A minibinder for an Rrf2 family transcriptional regulator

This site posed a problem of mixed chemistry. Its few hydrophobic side chains lay among lysines, arginines and other polar groups, so a binder had to cover the greasy surface while leaving the polar atoms with partners or with water. The target was an Rrf2 family transcriptional regulator from a Spirochaetota bacterium, possibly just one domain of it, and the binder was a helical protein of 88 residues.

Target sequence: MFISQKCLYAMRAIFELSLREDSEPVKINKIADAQDIPPRFLEIILNQLKHAGFVESKRGKQGGYVLSRNPDELNVGEIIKAVQGSIDMPSKTFETGDGKRKRGDYAFNYMWGSLRKAVSSIYNNTSFSDLISLENKSEKHFATNYSI

Starting binder: SPLTPEERERYRNMTPEEVQEALADPELMRALLAEFSGPDADSPDSLPNQYARAVEAGDEEKIRELLSDFFSPQEVANIILALRKARQ

Co-folded model of the target and the binder:
Amino acid sequence: MFISQKCLYAMRAIFELSLREDSEPVKINKIADAQDIPPRFLEIILNQLKHAGFVESKRGKQGGYVLSRNPDELNVGEIIKAVQGSIDMPSKTFETGDGKRKRGDYAFNYMWGSLRKAVSSIYNNTSFSDLISLENKSEKHFATNYSI
Amino acid sequence: SPLTPEERERYRNMTPEEVQEALADPELMRALLAEFSGPDADSPDSLPNQYARAVEAGDEEKIRELLSDFFSPQEVANIILALRKARQ
């Protein structure tokens, strides 16, 4: 599956907003700095995420962005679909233009279909709360094993 | 360079159609690519300068190569189509 840099940044932006449970708006520059996202890209990404219903913008000096979805129920696959469309790999078609099938076409198409389903299952069953939990394990592991 | 308050307000209020048109604007795309180049953005071999030359030459394969890491294949195809129409 191909995932663009823009889509990776979108996941990072949602992750950063998911870390905050207090509904206080987060300024775009703080999101950009925390996740090392180019600010002009982030403006475009957040606009797209807002139109898709994942974030809300707040105006004014105390403005910024807030997550409008529950991180427990927001899956990575939803962000991929909203930002770049299909989460499926392009399927192979039969190679001949005359419609002839080759021996093996069903078997290989079945195998590629199974691969696409496995990849989609990971994305569609990984919530942003799951990602936070994974990150917290790393922080505990690093803190426990850090030698001064 | 930092975004101005006017630029930030513009981006916040764009419709999906306006975003698509903006991505096809060579000056905005150069600015996006310049953010990755940092201090080297003015170098002749920088991403924004390579992009500017590819657009000027109508080199669609080079445009696809330069944008392929940043945007989906469909988004790149849409940008190329809009640039092609602008040349006519």

All structures and changes in binding came from computation, not experiment. Each design was made from, and compared with, the best so far, called the working design. Mutations were always in the binder, and three-letter names denote target residues unless marked as the binder's.

1. The first mutation was valine 55 to alanine, in helix 4, where valine had no lasting contact with the target. Binding was predicted to stay about the same. Alanine did not reach the target either, and the starting binder remained the working design.

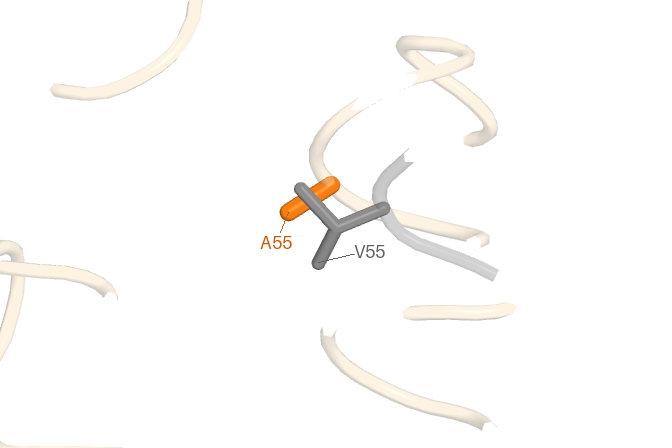
Valine 55 to alanine, with no target residue near enough to draw; close-ups show old side chains in gray, new ones in orange and target residues in blue. Each close-up shows one of several predicted models, with close polar atoms joined by dashes; the description keeps to bonds found in a majority of the models.

2. Changing glutamate 9 to valine, in helix 1, replaced the salt-bridge partner of Arg59. This was predicted to make little difference to binding, and was not kept. The bridge disappeared, while binder Ser1 gained a hydrogen bond to Arg40. The ion pair may have been worth little, as is common where water competes for the charges.

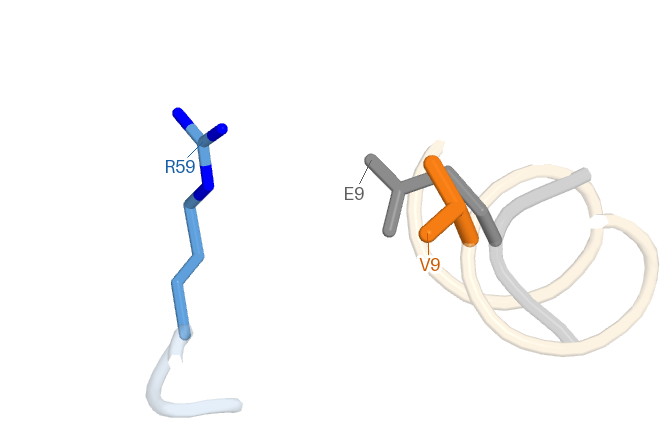
Glutamate 9 to valine, beside target Arg59.

3. This design combined leucine 3 to glutamate, asparagine 13 to glycine, leucine 23 to phenylalanine and glutamate 35 to valine. The leucine in the opening loop had rested on Pro39, Arg40 and Glu43. The glutamate, in helix 3, had lain against Pro38, Pro39 and Arg40, hydrogen-bonding to that arginine's backbone; the other two only grazed the target. The set was predicted to impair binding and was dropped. The binder shifted, and despite new contacts to Arg59, Lys6, Phe41 and Ile44, position 35 held only Pro38. A weakened grip around Arg40 was a plausible cause.

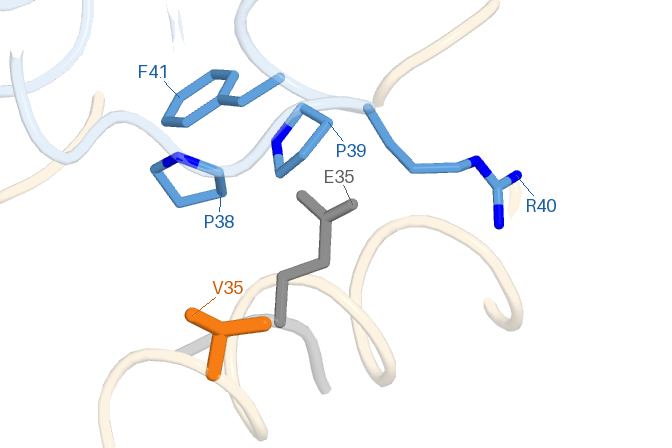
Glutamate 35 to valine, with target Pro38, Pro39, Arg40 and Phe41.

4. Next came phenylalanine 70 to serine, in helix 5. The ring had packed against Gln5 and Phe41, and the backbone had bonded to that of Lys6. Predicted binding was impaired, so phenylalanine stayed. Serine preserved the backbone bond but lost the packing, suggesting that the ring's cover over Phe41 and Gln5 mattered.

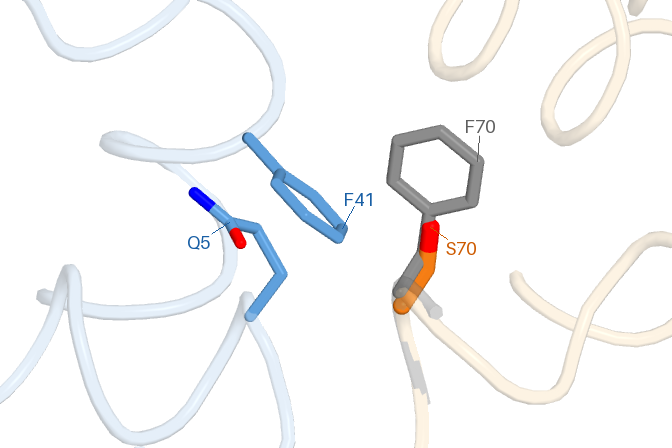
Phenylalanine 70 to serine, with target Gln5 and Phe41.

5. Helix 1 received arginine 8 to histidine and arginine 12 to lysine, and helix 3 received alanine 31 to lysine and phenylalanine 36 to tyrosine. The first arginine had leaned on Glu43; the second had touched Ser57 and made backbone hydrogen bonds to Asn47 and Lys50. The alanine had brushed Arg40, and the phenylalanine had met Tyr9, Pro38 and Phe41. Together they were predicted to improve binding, and this became the working design. Histidine added a hydrogen bond to Glu43, lysine 12 retained the Lys50 bond, tyrosine moved onto Gln5, and lysine 31 lay along Arg40 despite their like charges. The histidine's bond may have helped, but no mutation could be credited alone.

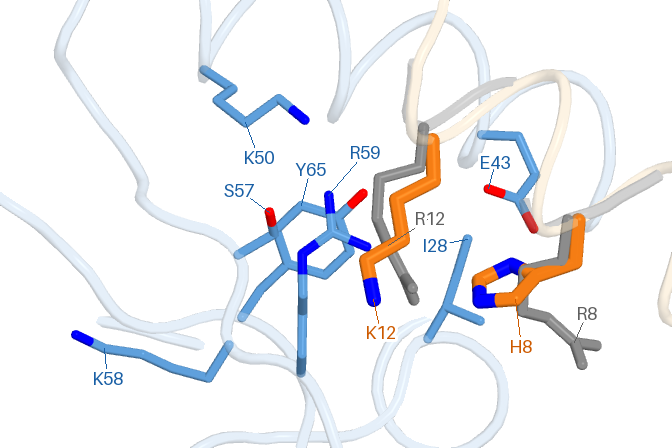
Arginine 8 to histidine and arginine 12 to lysine, near target Glu43, Lys50 and Ser57.

6. Histidine 8 to arginine was joined by leucine 28 to isoleucine, tyrosine 36 to histidine and phenylalanine 70 to arginine. The old residues had respectively bonded to Glu43, skimmed Arg40 and Ile44, touched Gln5, and covered Gln5 and Phe41. The combination was predicted to impair binding severely and was discarded. No reliable complex emerged, though design 4 made the loss of the ring at position 70 a suspect.

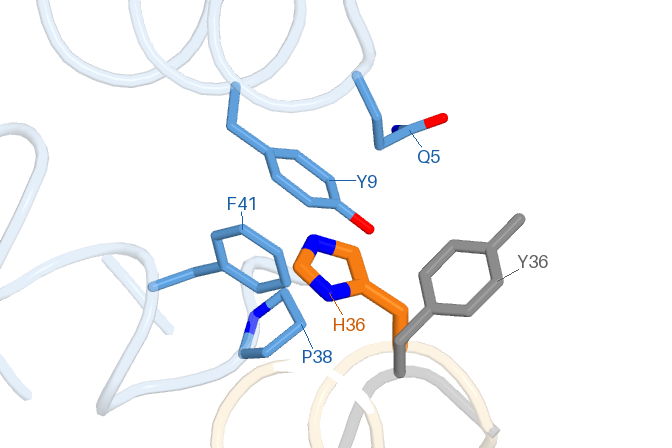
Tyrosine 36 to histidine, overlaid on the earlier complex near target Gln5, Tyr9, Pro38 and Phe41.

7. The mutations here were asparagine 13 to glutamine, methionine 14 to serine, tyrosine 36 to serine and glutamate 75 to glycine. The asparagine had been marginal, the methionine's backbone had bonded to Asn47 and His51, the tyrosine had met Gln5, and the glutamate had paired with Lys6. A large impairment of binding was predicted, and the working design stood. The binder could not be placed with confidence, leaving no contacts to explain the result.

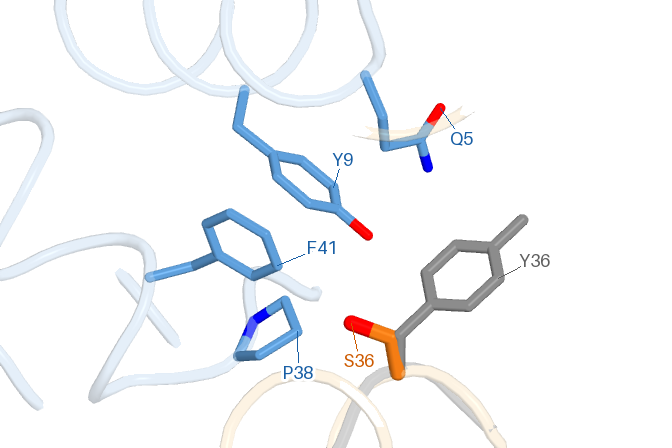
Tyrosine 36 to serine, with target Gln5, Tyr9, Pro38 and Phe41.

8. Methionine 14 to alanine altered only the loop after helix 1, where the methionine's backbone had bonded to Asn47 and His51. It was predicted to impair binding and was rejected. The Asn47 bond survived, but the His51 bond did not. Methionine's side chain may have helped hold the loop in position.

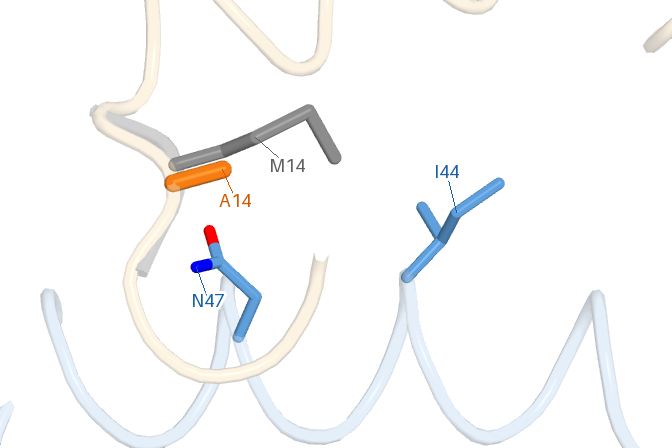
Methionine 14 to alanine, near target Ile44 and Asn47.

9. In helix 3, leucine 32 to methionine changed a residue nestled against Arg40 and Phe41. Binding was predicted to improve, making this the new working design. Methionine kept both partners, while binder Val19, Leu23 and Leu28 settled onto Gln48, Ile44 and Arg40, respectively. Its flexible, unbranched chain probably let helices 2 and 3 sit closer to the target.

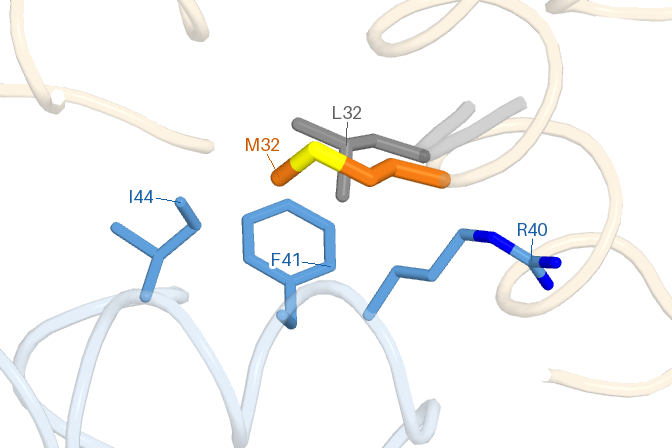
Leucine 32 to methionine, with target Arg40, Phe41 and Ile44.

10. Glutamine 50 to arginine fell in helix 4, at a position with no regular target partner. Predicted binding was essentially unchanged, and the mutation was left behind. Arginine found no partner either, presumably being too far away.

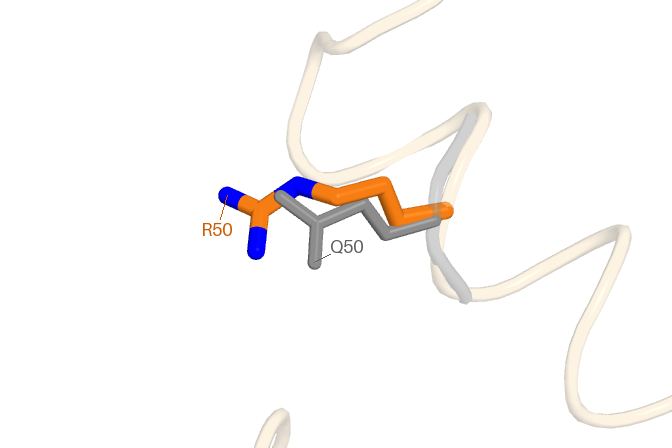
Glutamine 50 to arginine, with no target residue close enough to show.

11. This design carried serine 1 to tryptophan, histidine 8 to isoleucine, tyrosine 11 to leucine and aspartate 69 to arginine. The serine, tyrosine and aspartate had made backbone bonds to Arg40, Asn47 and Gln5, respectively, and both histidine and tyrosine had contacted Glu43. No appreciable change in binding was predicted, so the working design stayed. Tryptophan spread over Ile28, Asn29, Ala32 and Pro39, perhaps offsetting lost hydrogen bonds to Arg40 and Glu43. The backbone bonds at positions 11 and 69 survived their new side chains.

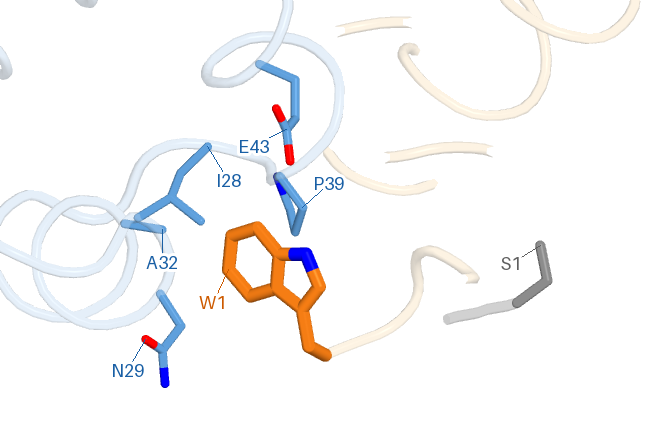
Serine 1 to tryptophan, with the old binder overlaid on the new complex near target Ile28, Asn29, Ala32 and Pro39.

12. Histidine 8 to leucine and proline 16 to valine accompanied glutamate 35 to arginine and aspartate 69 to isoleucine. The old residues had engaged Glu43, His51, the stretch from Pro38 to Arg40, and the Gln5 backbone, in that order. These mutations were predicted to impair binding greatly and were abandoned. No dependable arrangement was found. Position 35 had by then formed a salt bridge with Arg40, so reversing its charge may have caused repulsion.

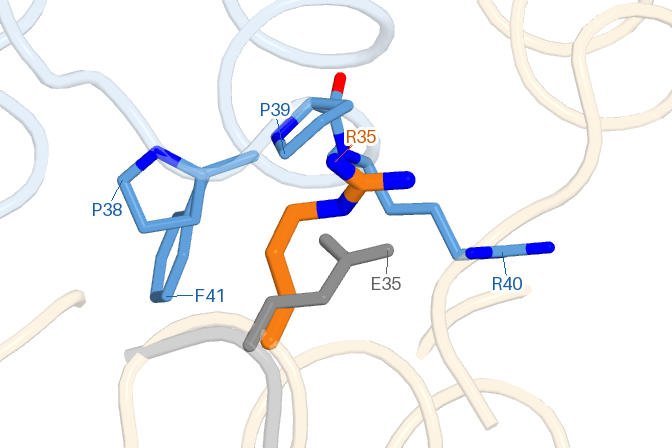
Glutamate 35 to arginine, overlaid on the earlier complex beside target Pro38, Pro39, Arg40 and Phe41.

13. The next set was histidine 8 to glutamate, lysine 12 to arginine, lysine 31 to alanine and methionine 32 to phenylalanine. Histidine had bonded to Glu43, and lysine 12 had contacted Asn47, Lys50 and Ser57. The other two had rested on Arg40, with methionine also touching Phe41. Binding was predicted to be sharply impaired, and none was retained. The new glutamate sat near the like charge of Glu43, positions 31 and 32 left Arg40, and binder Phe70 lost Phe41. Repulsion and disturbed packing probably outweighed the arginine's new contact with Tyr65.

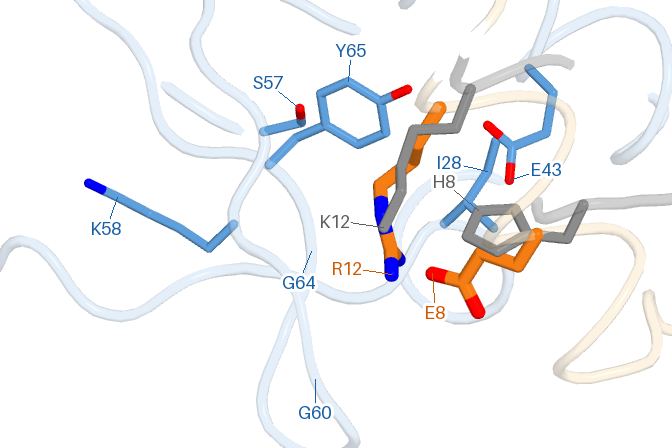
Lysine 12 to arginine and histidine 8 to glutamate, near target Ile28, Glu43, Ser57 and Tyr65.

14. Proline 2 to asparagine, lysine 12 to histidine, leucine 23 to phenylalanine and tyrosine 36 to glutamate came together. Proline's backbone had bonded to Arg40, lysine had met Asn47, Lys50 and Ser57, leucine had touched Ile44, and tyrosine Gln5. The design was predicted to impair binding and was set aside. Histidine hydrogen-bonded to Ser57, glutamate to Tyr9, and phenylalanine reached Lys6 and Phe41. The binder's first two residues, however, released Arg40, which may have cost more.

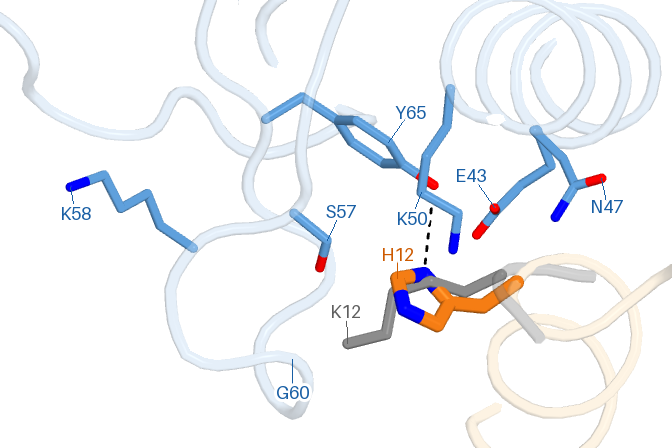
Lysine 12 to histidine, near target Asn47, Lys50 and Ser57.

15. Lysine 12 to methionine and asparagine 13 to histidine were combined with valine 19 to serine and serine 72 to leucine. Lysine had contacted Asn47, Lys50 and Ser57, and valine, in helix 2, had packed against Ile44 and Gln48; the others had made only glancing contact. The predicted impairment of binding was large, and the working design was kept. Methionine reached Gly64 and Tyr65, histidine bonded to Arg59, and leucine met Gln84. Yet position 12 lost Asn47 and serine 19 scarcely reached Ile44, suggesting that peripheral gains could not replace central contacts.

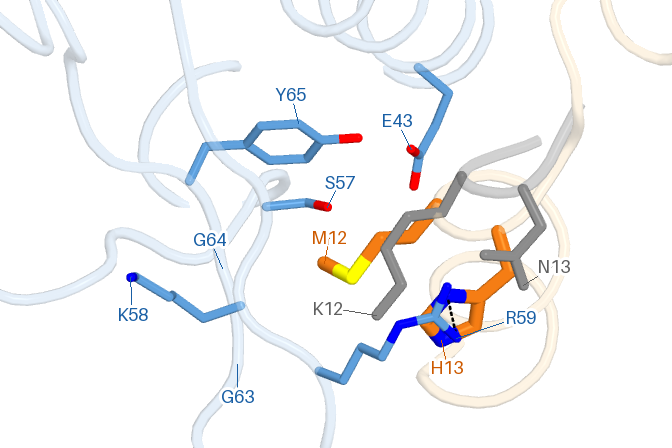
Lysine 12 to methionine and asparagine 13 to histidine, near target Ser57, Arg59, Gly64 and Tyr65.

16. This design made methionine 14 to phenylalanine, leucine 28 to phenylalanine, methionine 32 to phenylalanine and tyrosine 36 to histidine. The old residues had respectively contacted Asn47 and His51, Arg40, Arg40 and Phe41, and Gln5. The set was predicted to impair binding heavily and was not adopted. Position 28 moved to Ile44 and histidine bonded to Tyr9, but the His51 bond vanished, positions 28 and 32 left Arg40, and helix 2 lost its packing on Ile44 and Gln48. The rigid rings may have crowded a snug interface.

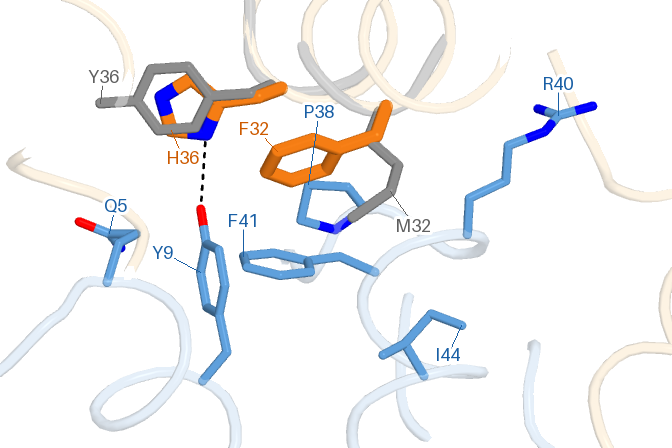
Methionine 32 to phenylalanine and tyrosine 36 to histidine, with target Gln5, Tyr9, Arg40 and Phe41.

Design 9 was the best overall, and was predicted to improve binding greatly over the start. It carried arginine 8 to histidine, arginine 12 to lysine, alanine 31 to lysine, leucine 32 to methionine and phenylalanine 36 to tyrosine.

Final binder: SPLTPEEHERYKNMTPEEVQEALADPELMRKMLAEYSGPDADSPDSLPNQYARAVEAGDEEKIRELLSDFFSPQEVANIILALRKARQ

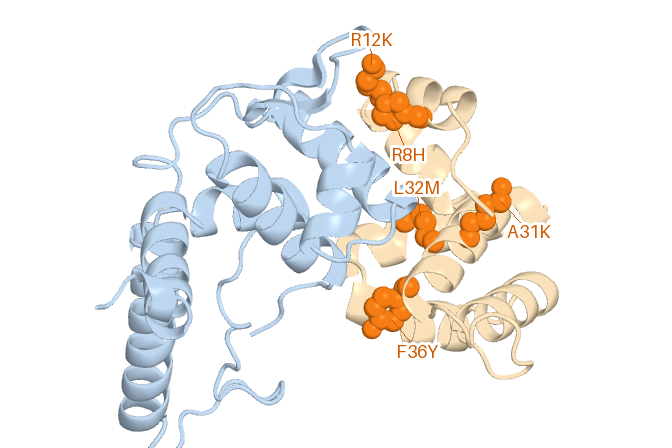
The final complex, with the target in pale blue, the binder in pale orange and the mutated side chains as orange spheres.

The predictions favored close packing around target Arg40, Phe41 and Ile44. Single mutations supported flexible methionine at binder position 32, an aromatic ring at 70, and methionine over alanine at 14, whose backbone met Asn47 and His51. Combined mutations gave weaker support for glutamate at 35 facing Arg40, histidine at 8 facing Glu43, tyrosine at 36 against Gln5, and nonpolar valine at 19 against Ile44. The favored interface also kept backbone bonds from positions 11 and 12 to Asn47 and Lys50, and from 69 and 70 to Gln5 and Lys6.

Positions 9, 50 and 55 tolerated the changes tried. The predictions leaned against an acid at 8, arginine at 35, bulky rings at 28 and 32, and trading central packing for contacts at the rim, although each appeared only alongside other mutations.